Researcher: The target is the Mll5475 protein from Hyphomicrobiales.

Target sequence: MESSDADYLYARTSPALLAVHASERAASEFETAMSGDAERWFFAITDMHQALTAALVETLSGTAGIGALTERNQKQWLGHFNHTPGCQPPNQYRIVEFETLVDRAVDVANVHNMHGTLKLTEAESRDILRLNEFRNDLAHVKPRGWSLEIAGLPRIFGAAANAMRQLFDMAPLRLHLDDDQIQRADKAITLIANRMAAVSSARVD

Starting minibinder sequence: GLDLDKLTKEDLKLAKKFFQTARFAFPGMPNPVDKKFVEESKKIAKEIIKKTKNKELKAIFKFKLFRLEY

Predicted complex (target, then binder):
């Protein structure tokens, strides 16, 4: 594809591309945090949350591209696609909150699940939603210090890695990415998963 | 939904080419849309529609082509 004049004015990405890049950054920050640099947990959380969000948005989008949108925004787009009299083309995409993305992804009745549902245990669902809580706390910077409880984060990242593996096996992500990009994401996800397996094996219960 | 296992190698190759091109051809985006991405995506969608024997893929790409024109 030829470059255009706009290419040097704009960086371009997509949910699928962002999911790959954010997975790689999350794995790197996770490894550093697990090696003892505890302040890296702040970046690992942000990157992992971004990877999950982007992967969920891509997989939920479906044929019409609306599965991750608010119900009101979905109706606006459907009215436009169906040429409903009086409907104006929508001027934006309004993405639902992370918890709703997860709720939609696990719902077997959701018509926007293109190639299946995300299969999470109840514990994994709680861990992934807990990741979202950590990310929300970090996104609201306050004029004071705060403490991050890190004891449960490795388990939470294990649950996130499992969800990411399932999402990257689904058609939307596989169709939007070339083989090298899929392999990069798989490497990152596997790094997190293998580190968690090693921690689990080493613990005395 | 679309079953990737039912696609021929040609169908899968063209579908991937479409999605990897069309990710930069977004109707309704606030950022500038590069006309070359839109035109190339339309070309690929038309090729898929013409060549595929998979009814589900054809229907999907008829809708994708419709979206690119709006």
């Amino acid at each position: 594809m030829e470059s255009s004049d706009a290419d040097y004015l704009y960086a371009r990405t997509s949910p699928a591309l962002l999911a790959v890049h954010a997975s790689e950054r999350a794995a790197s920050e996770f490894e550093t945090a697990m090696s003892g640099d505890a302040e890296r947990w702040f970046f690992a959380i942000t990157d992992m949350h971004q990877a999950l969000t982007a992967a969920l948005v891509e997989t939920l989008s479906g044929t019409a591209g609306i599965g991750a949108l608010t119900e009101r925004n979905q109706k606006q787009w459907l009215g436009h696609f169906n040429h409903t009299p009086g409907c104006q083309p929508p001027n934006q995409y309004r993405i639902v909150e992370f918890e709703t993305l997860v709720d939609r992804a696990v719902d077997v009745a959701n018509v926007h699940n293109m190639h299946g549902t995300l299969k999470l245990t109840e514990a994994e669902s709680r861990d992934i939603l807990r990741l979202n809580e950590f990310r929300n706390d970090l996104a609201h910077v306050k004029p004071r210090g705060w403490s991050l409880e890190i004891a449960g984060l490795p388990r939470i990242f294990g649950a996130a890695a499992n969800a990411m593996r399932q999402l990257f096996d689904m058609a939307p992500l596989r169709l939007h990415l070339d083989d090298d990009q899929i392999q990069r994401a798989d490497k990152a996800i596997t790094l997190i998963a293998n580190r968690m397996a090693a921690v689990s094996s080493a613990r005395v219960d | 939904g679309l079953d990737l296992d039912k696609l021929t190698k040609e169908d899968l190759k063209l579908a991937k080419k479409f999605f990897q091109t069309a990710r930069f051809a977004f109707p309704g985006m606030p950022n500038p849309v590069d006309k070359k991405f839109v035109e190339e995506s339309k070309k690929i969608a038309k090729e898929i529609i013409k060549k595929t024997k998979n009814k589900e893929l054809k229907a999907i790409f008829k809708f994708k082509l419709f979206r690119l024109e709006y």

Modeller: None of these binders has been made or tested; structures and binding effects alike are predictions.

Researcher: Would the K16R+F26N variant outcompete the starting design for the target?

Modeller: Yes, it is predicted to, and it becomes the current lead. The start has no reliable placement on the target. Now Arg16, in binder helix 1, forms a salt bridge with target Asp179, rests against Leu175 and hydrogen-bonds to the backbone of Arg174 and Leu177. Binder Asn26, in a loop, only grazes target Tyr93. Arginine's charge and hydrogen-bond donors seem to suit that patch, though either substitution could be responsible.

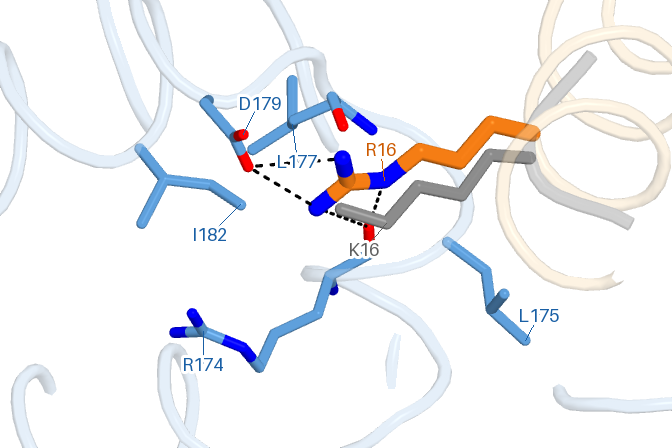
K16R beside target Arg174, Leu175, Leu177 and Asp179, with the old side chain gray, the new one orange and target residues blue. The close-ups each come from a single predicted structure, whose polar contacts are dashed; the discussion ignores those that don't recur across predictions.

Researcher: Would R23Q+R67M bind any differently from the current lead?

Modeller: Yes, more strongly by prediction, so both are kept. In helix 1, Arg23 lies against target Ser14 and Leu17 and hydrogen-bonds to the His176 backbone. Gln23 sits against Ser14 and His176, hydrogen-bonding to the serine. In helix 3, Met67 keeps arginine's contact with target Phe81 and adds Ala64, a plausible fit for a nonpolar chain. Binder Phe24 gains target Leu17, binder Phe63 gains Ala64, and binder Gln20 moves its hydrogen bond from target Asp178 to the Leu177 backbone.

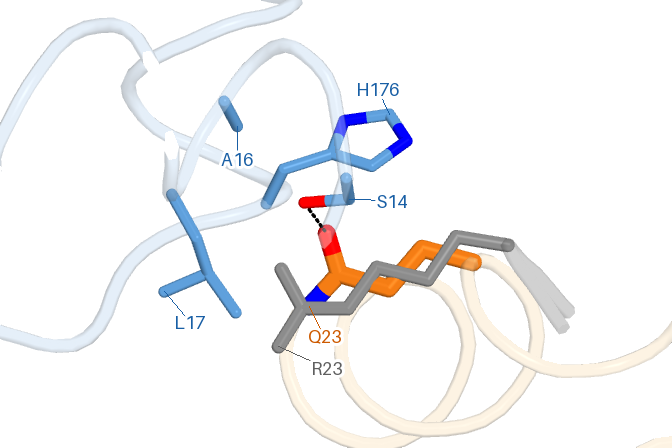
R23Q with target Ser14, Leu17 and His176.

Researcher: What is the expected affinity change for R16G+F37I+F66A?

Modeller: A large decrease, so the current lead stays. No convincing complex emerges. Glycine removes Arg16's salt bridge and hydrogen bonds and may loosen the helix. Also gone are the rings of Phe37, in helix 2 against target Arg12, and Phe66, in helix 3 against target His83. This round cannot separate those losses.

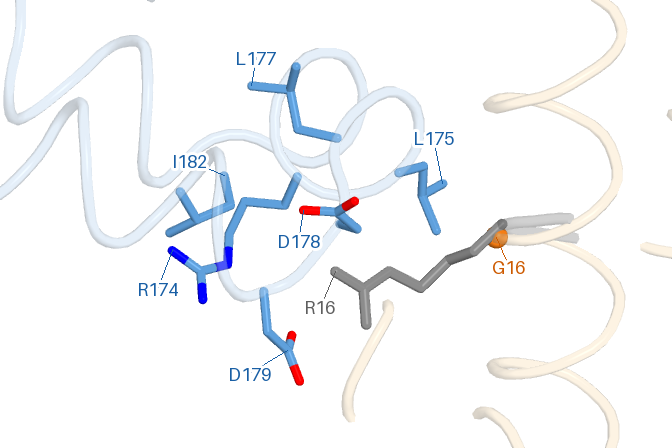
R16G with target Arg174, Leu175, Leu177 and Asp179.

Researcher: So if I introduce F19Y+F37E, does binding go down?

Modeller: Yes, predicted binding drops, and the pair is set aside. In the current lead, Phe19 in helix 1 rests on target Leu175 and His176, and Phe37 on target Arg12. The variant has no dependable placement to compare. Glutamate could pair with arginine, but it lacks a flat face to lie against it, which may matter here.

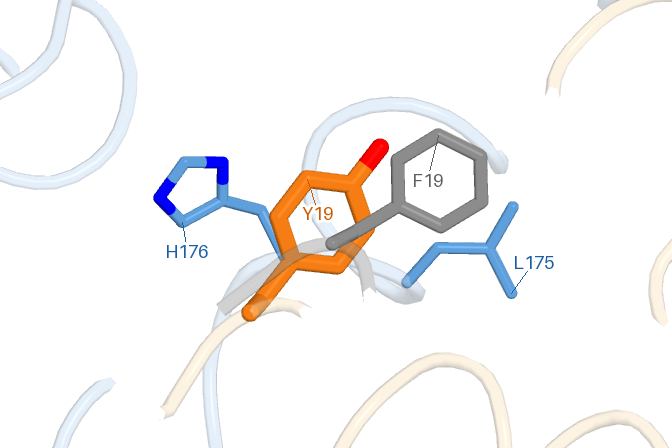
F19Y with target Leu175 and His176.

Researcher: Would Q20I+I60N+Y70S outcompete the current lead?

Modeller: No, it would be expected to lose. Ile20 still lies against target His176 and Asp178 and adds Leu177, but its side chain cannot make glutamine's hydrogen bond to that backbone. Asn60, in helix 3, loses isoleucine's faint touch on target Thr63, and binder Lys64 also leaves that threonine. At the binder's tail, Ser70 gives up tyrosine's contact with target His80. Any of these losses could contribute.

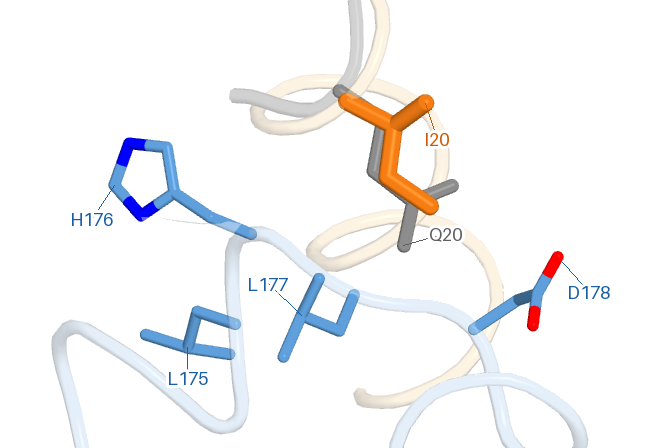
Q20I with target His176, Leu177 and Asp178.

Researcher: Would F19Y+V33A change how the binder holds the target?

Modeller: Yes, it is modelled to hold more tightly and becomes the current lead. Tyr19 covers target Leu175 and His176 just as phenylalanine does. In helix 2, Ala33 keeps valine's contact with target Tyr10, and its backbone gains a hydrogen bond to target Arg12, perhaps because a smaller side chain allows a closer approach. Since Tyr19 is accommodated here, F37E looks the likelier cause of the earlier drop with F19Y+F37E.

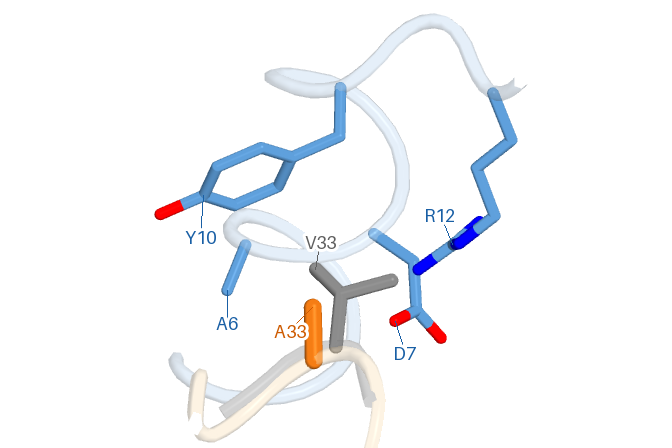
V33A with target Ala6, Asp7, Tyr10 and Arg12.

Researcher: What affinity change is expected for L2D+F24L?

Modeller: A large decrease, with no trustworthy bound arrangement, so neither is kept. Leu2, in the binder's opening loop, only brushes target His115, Ala171 and Leu175. Phe24, in helix 1, nestles against target Arg12, Thr13 and Leu17. Leucine may fill that space poorly, though the new charge at position 2 could also cost something.

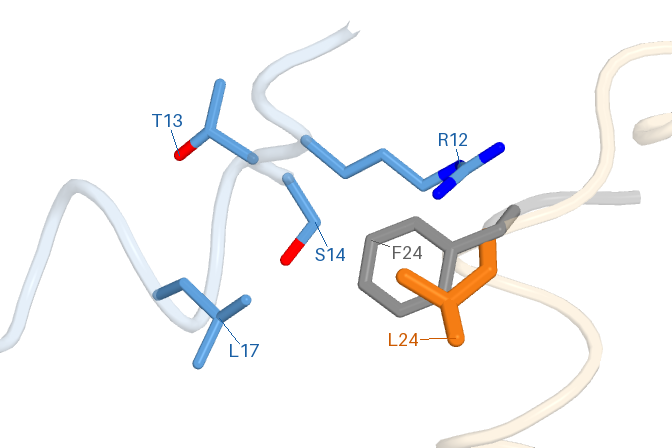
F24L, with the variant laid onto the earlier design's pose, beside target Arg12, Thr13 and Leu17.

Researcher: If I introduce L12W+A33W, does binding go down?

Modeller: Yes, it is predicted to fall, and the current lead stands. Trp12, in helix 1, firms up leucine's marginal contact with target Leu175, but binder Leu4 loses that same residue. Trp33 meets target Ala6 and Asp7 in place of Tyr10 and Arg12. Binder Phe63 gains target Phe81, while binder Met29 leaves target Asn91 and Gln92. The added bulk seems to displace useful contacts.

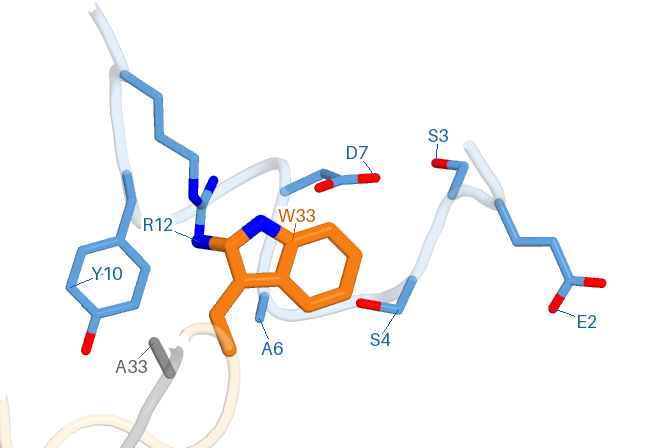
A33W with target Ala6, Asp7, Tyr10 and Arg12.

Researcher: Would Q23H+I60K beat the current lead for the target?

Modeller: No, it is predicted to lose by a wide margin. His23 trades glutamine's hydrogen bond to target Ser14 for bonds to Glu58 and His176, and Lys60 hydrogen-bonds to target Thr63, which isoleucine only skims. However, binder Phe24 loses target Leu17, and binder Ala33 loses its backbone bond to Arg12. The new hydrogen bonds apparently do not repay the disturbed fit.

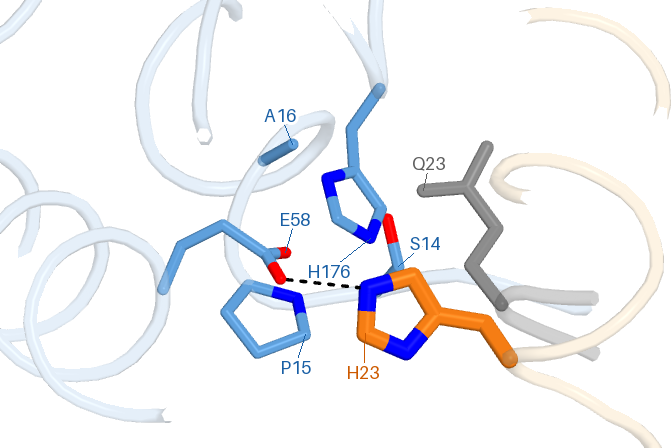
Q23H with target Ser14, Glu58 and His176.

Researcher: Would N26F+A33V bind any differently?

Modeller: Yes, more weakly in the prediction, so Asn26 and Ala33 stay. Phe26 just grazes target Tyr93, as asparagine does. Val33 makes no lasting contact, giving up alanine's hold on target Tyr10 and Arg12, and binder Met29 again leaves target Asn91 and Gln92. That fits a preference for a small residue at 33, without excluding a cost from Phe26.

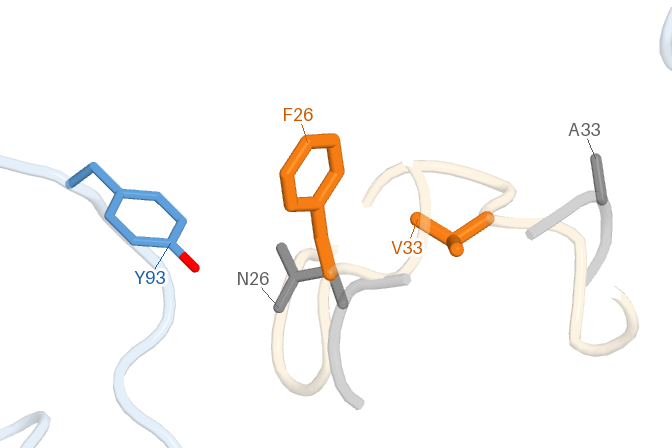
N26F+A33V, with the old binder laid onto the new pose and target Tyr93 drawn.

Researcher: What is the expected affinity change for R16K+Q20R+F66K?

Modeller: An increase, making this the current lead. Lys16 retains target Leu175 and the Asp179 salt bridge but drops arginine's bonds to the target backbone. Arg20 touches only target His176, losing Asp178 and the Leu177 hydrogen bond. Lys66 keeps target His83, bonds to it through its own backbone and adds Asn82, while binder Asn26 gains a hydrogen bond to target Tyr93. Those gains may outweigh the losses along helix 1.

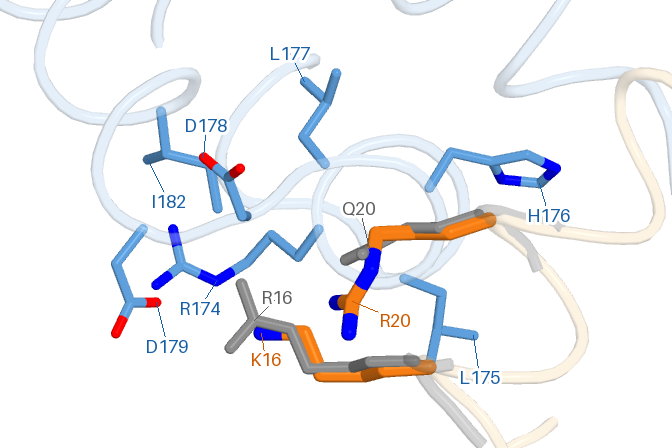
R16K+Q20R with target Leu175, His176, Leu177 and Asp179.

Researcher: So if I introduce R20Q+F61M, does binding go down?

Modeller: No, computed binding goes up, and both substitutions carry forward. Gln20 keeps the contact with target His176, settles against Leu177 and restores the hydrogen bond to its backbone, a natural partner for an amide. Position 61, in helix 3, has no persistent target contact with either side chain. Gln20 is the more visible explanation, but Met61 could act through the binder's fold.

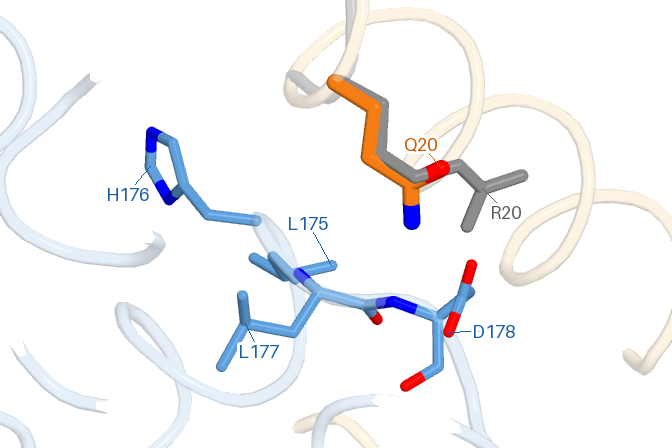
R20Q with target His176, Leu177 and Asp178.

Researcher: Would D3M+P27K outcompete the current lead?

Modeller: No, the prediction has it losing. Both are loop positions: Asp3 lies against target His115 and Pro27 against target Phe81, and neither replacement holds a contact. Binder Asn26 also loses its bond to target Tyr93, Asp34 its salt bridge with target Arg12, and Met67 its contact with target Ala64. Proline's rigidity may help position the surrounding residues.

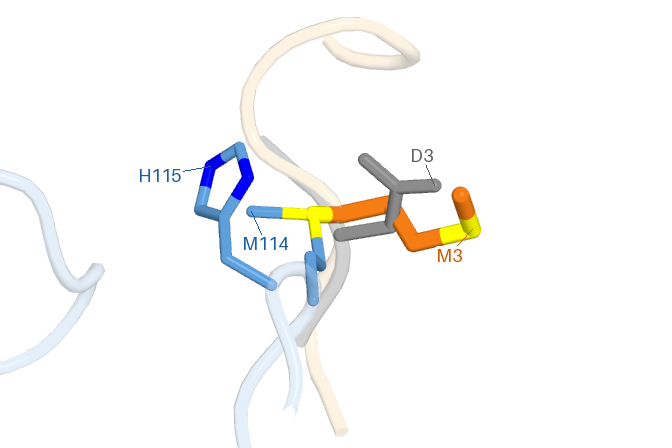
D3M with target Met114 and His115.

Researcher: Would Q23R+F63A+M67Y leave binding any different?

Modeller: Yes, it is expected to be weaker, so none is kept. Arg23 swaps the hydrogen bond to target Ser14 for one to the His176 backbone and reaches Leu17, which binder Phe24 loses. In helix 3, Ala63 surrenders most of phenylalanine's contact with target Thr63 and Ala64. Tyr67 adds target Thr63 to methionine's contacts, binder Pro27 gains target Trp77, and the binder's Leu2 backbone bonds to target His115, apparently without making up the difference.

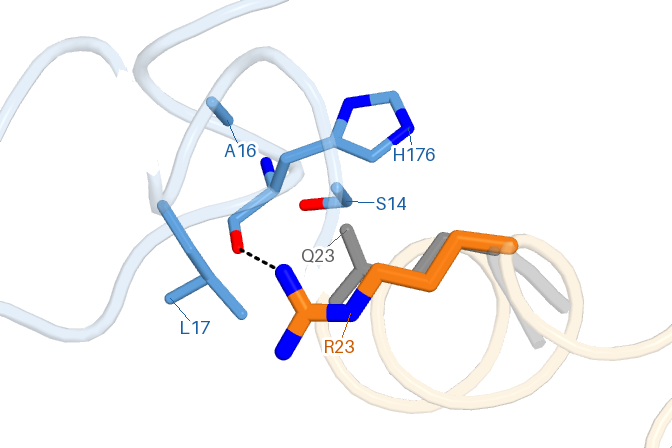
Q23R with target Ser14, Leu17 and His176.

Researcher: What affinity change is expected for Q23G+F37Y?

Modeller: A large decrease, leaving the current lead in place. Gly23 loses target Ser14 and His176 and may destabilize helix 1. Tyr37 rests on target Arg12 like phenylalanine, so glycine is the likelier cause, though it is not isolated. Binder Gln20 gains a hydrogen bond to target Asp178, while binder Asn26 loses its bond to Tyr93.

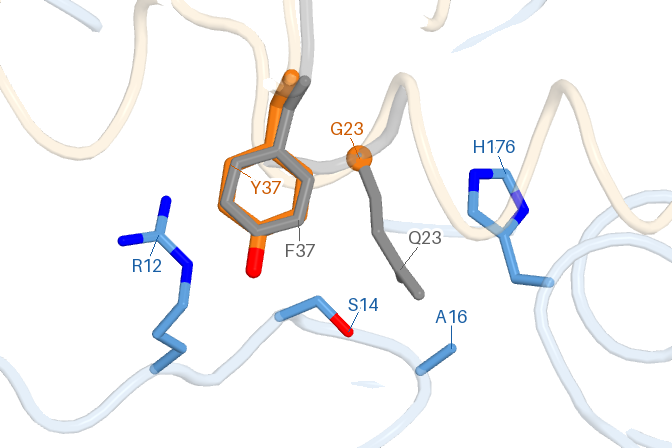
Q23G+F37Y with target Arg12, Ser14 and His176.

Researcher: Which design ranks highest overall?

Modeller: The one from the R20Q+F61M round, predicted to bind far better than the start, from which it differs by F19Y+R23Q+F26N+V33A+F61M+F66K+R67M.

Its sequence: GLDLDKLTKEDLKLAKKFYQTAQFANPGMPNPADKKFVEESKKIAKEIIKKTKNKELKAIMKFKLKMLEY

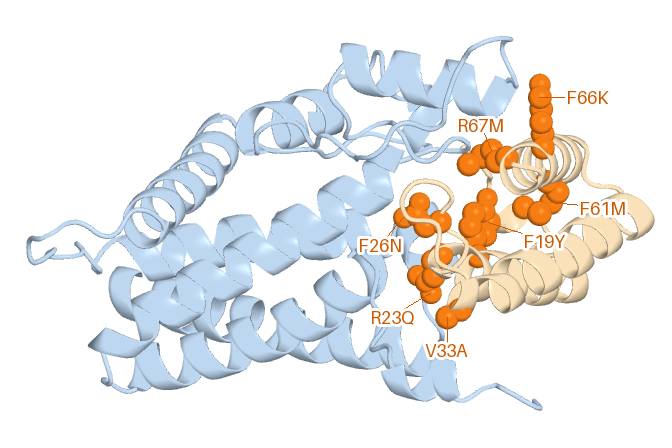
The whole final complex, with the target pale blue, the binder pale orange and side chains that differ from the start as orange spheres.

Researcher: What does this target want from a binder?

Modeller: The substitutions come in groups, so individual preferences are inferred. On binder helix 1, the predictions favor a positive charge at 16 for target Asp179, an aromatic ring at 19 over Leu175 and His176, glutamines at 20 and 23 for the Leu177 backbone and Ser14, and phenylalanine at 24 against Arg12, Thr13 and Leu17.

In the following loop and helix 2, they favor Asn26 by target Tyr93, Pro27 on target Phe81, a small residue at 33 against target Tyr10, and Asp34 and a ring at 37 beside target Arg12. From helix 3 onward, they favor nonpolar Phe63 and Met67 across target Thr63, Ala64 and Phe81, Lys66 by target Asn82, and Tyr70 on target His80 and His83.

They disfavor glycine at binder positions 16 and 23, bulk at 33, removing the rings at 24 and 37, and histidine or arginine at 23, both of which coincide with binder Phe24 losing target Leu17.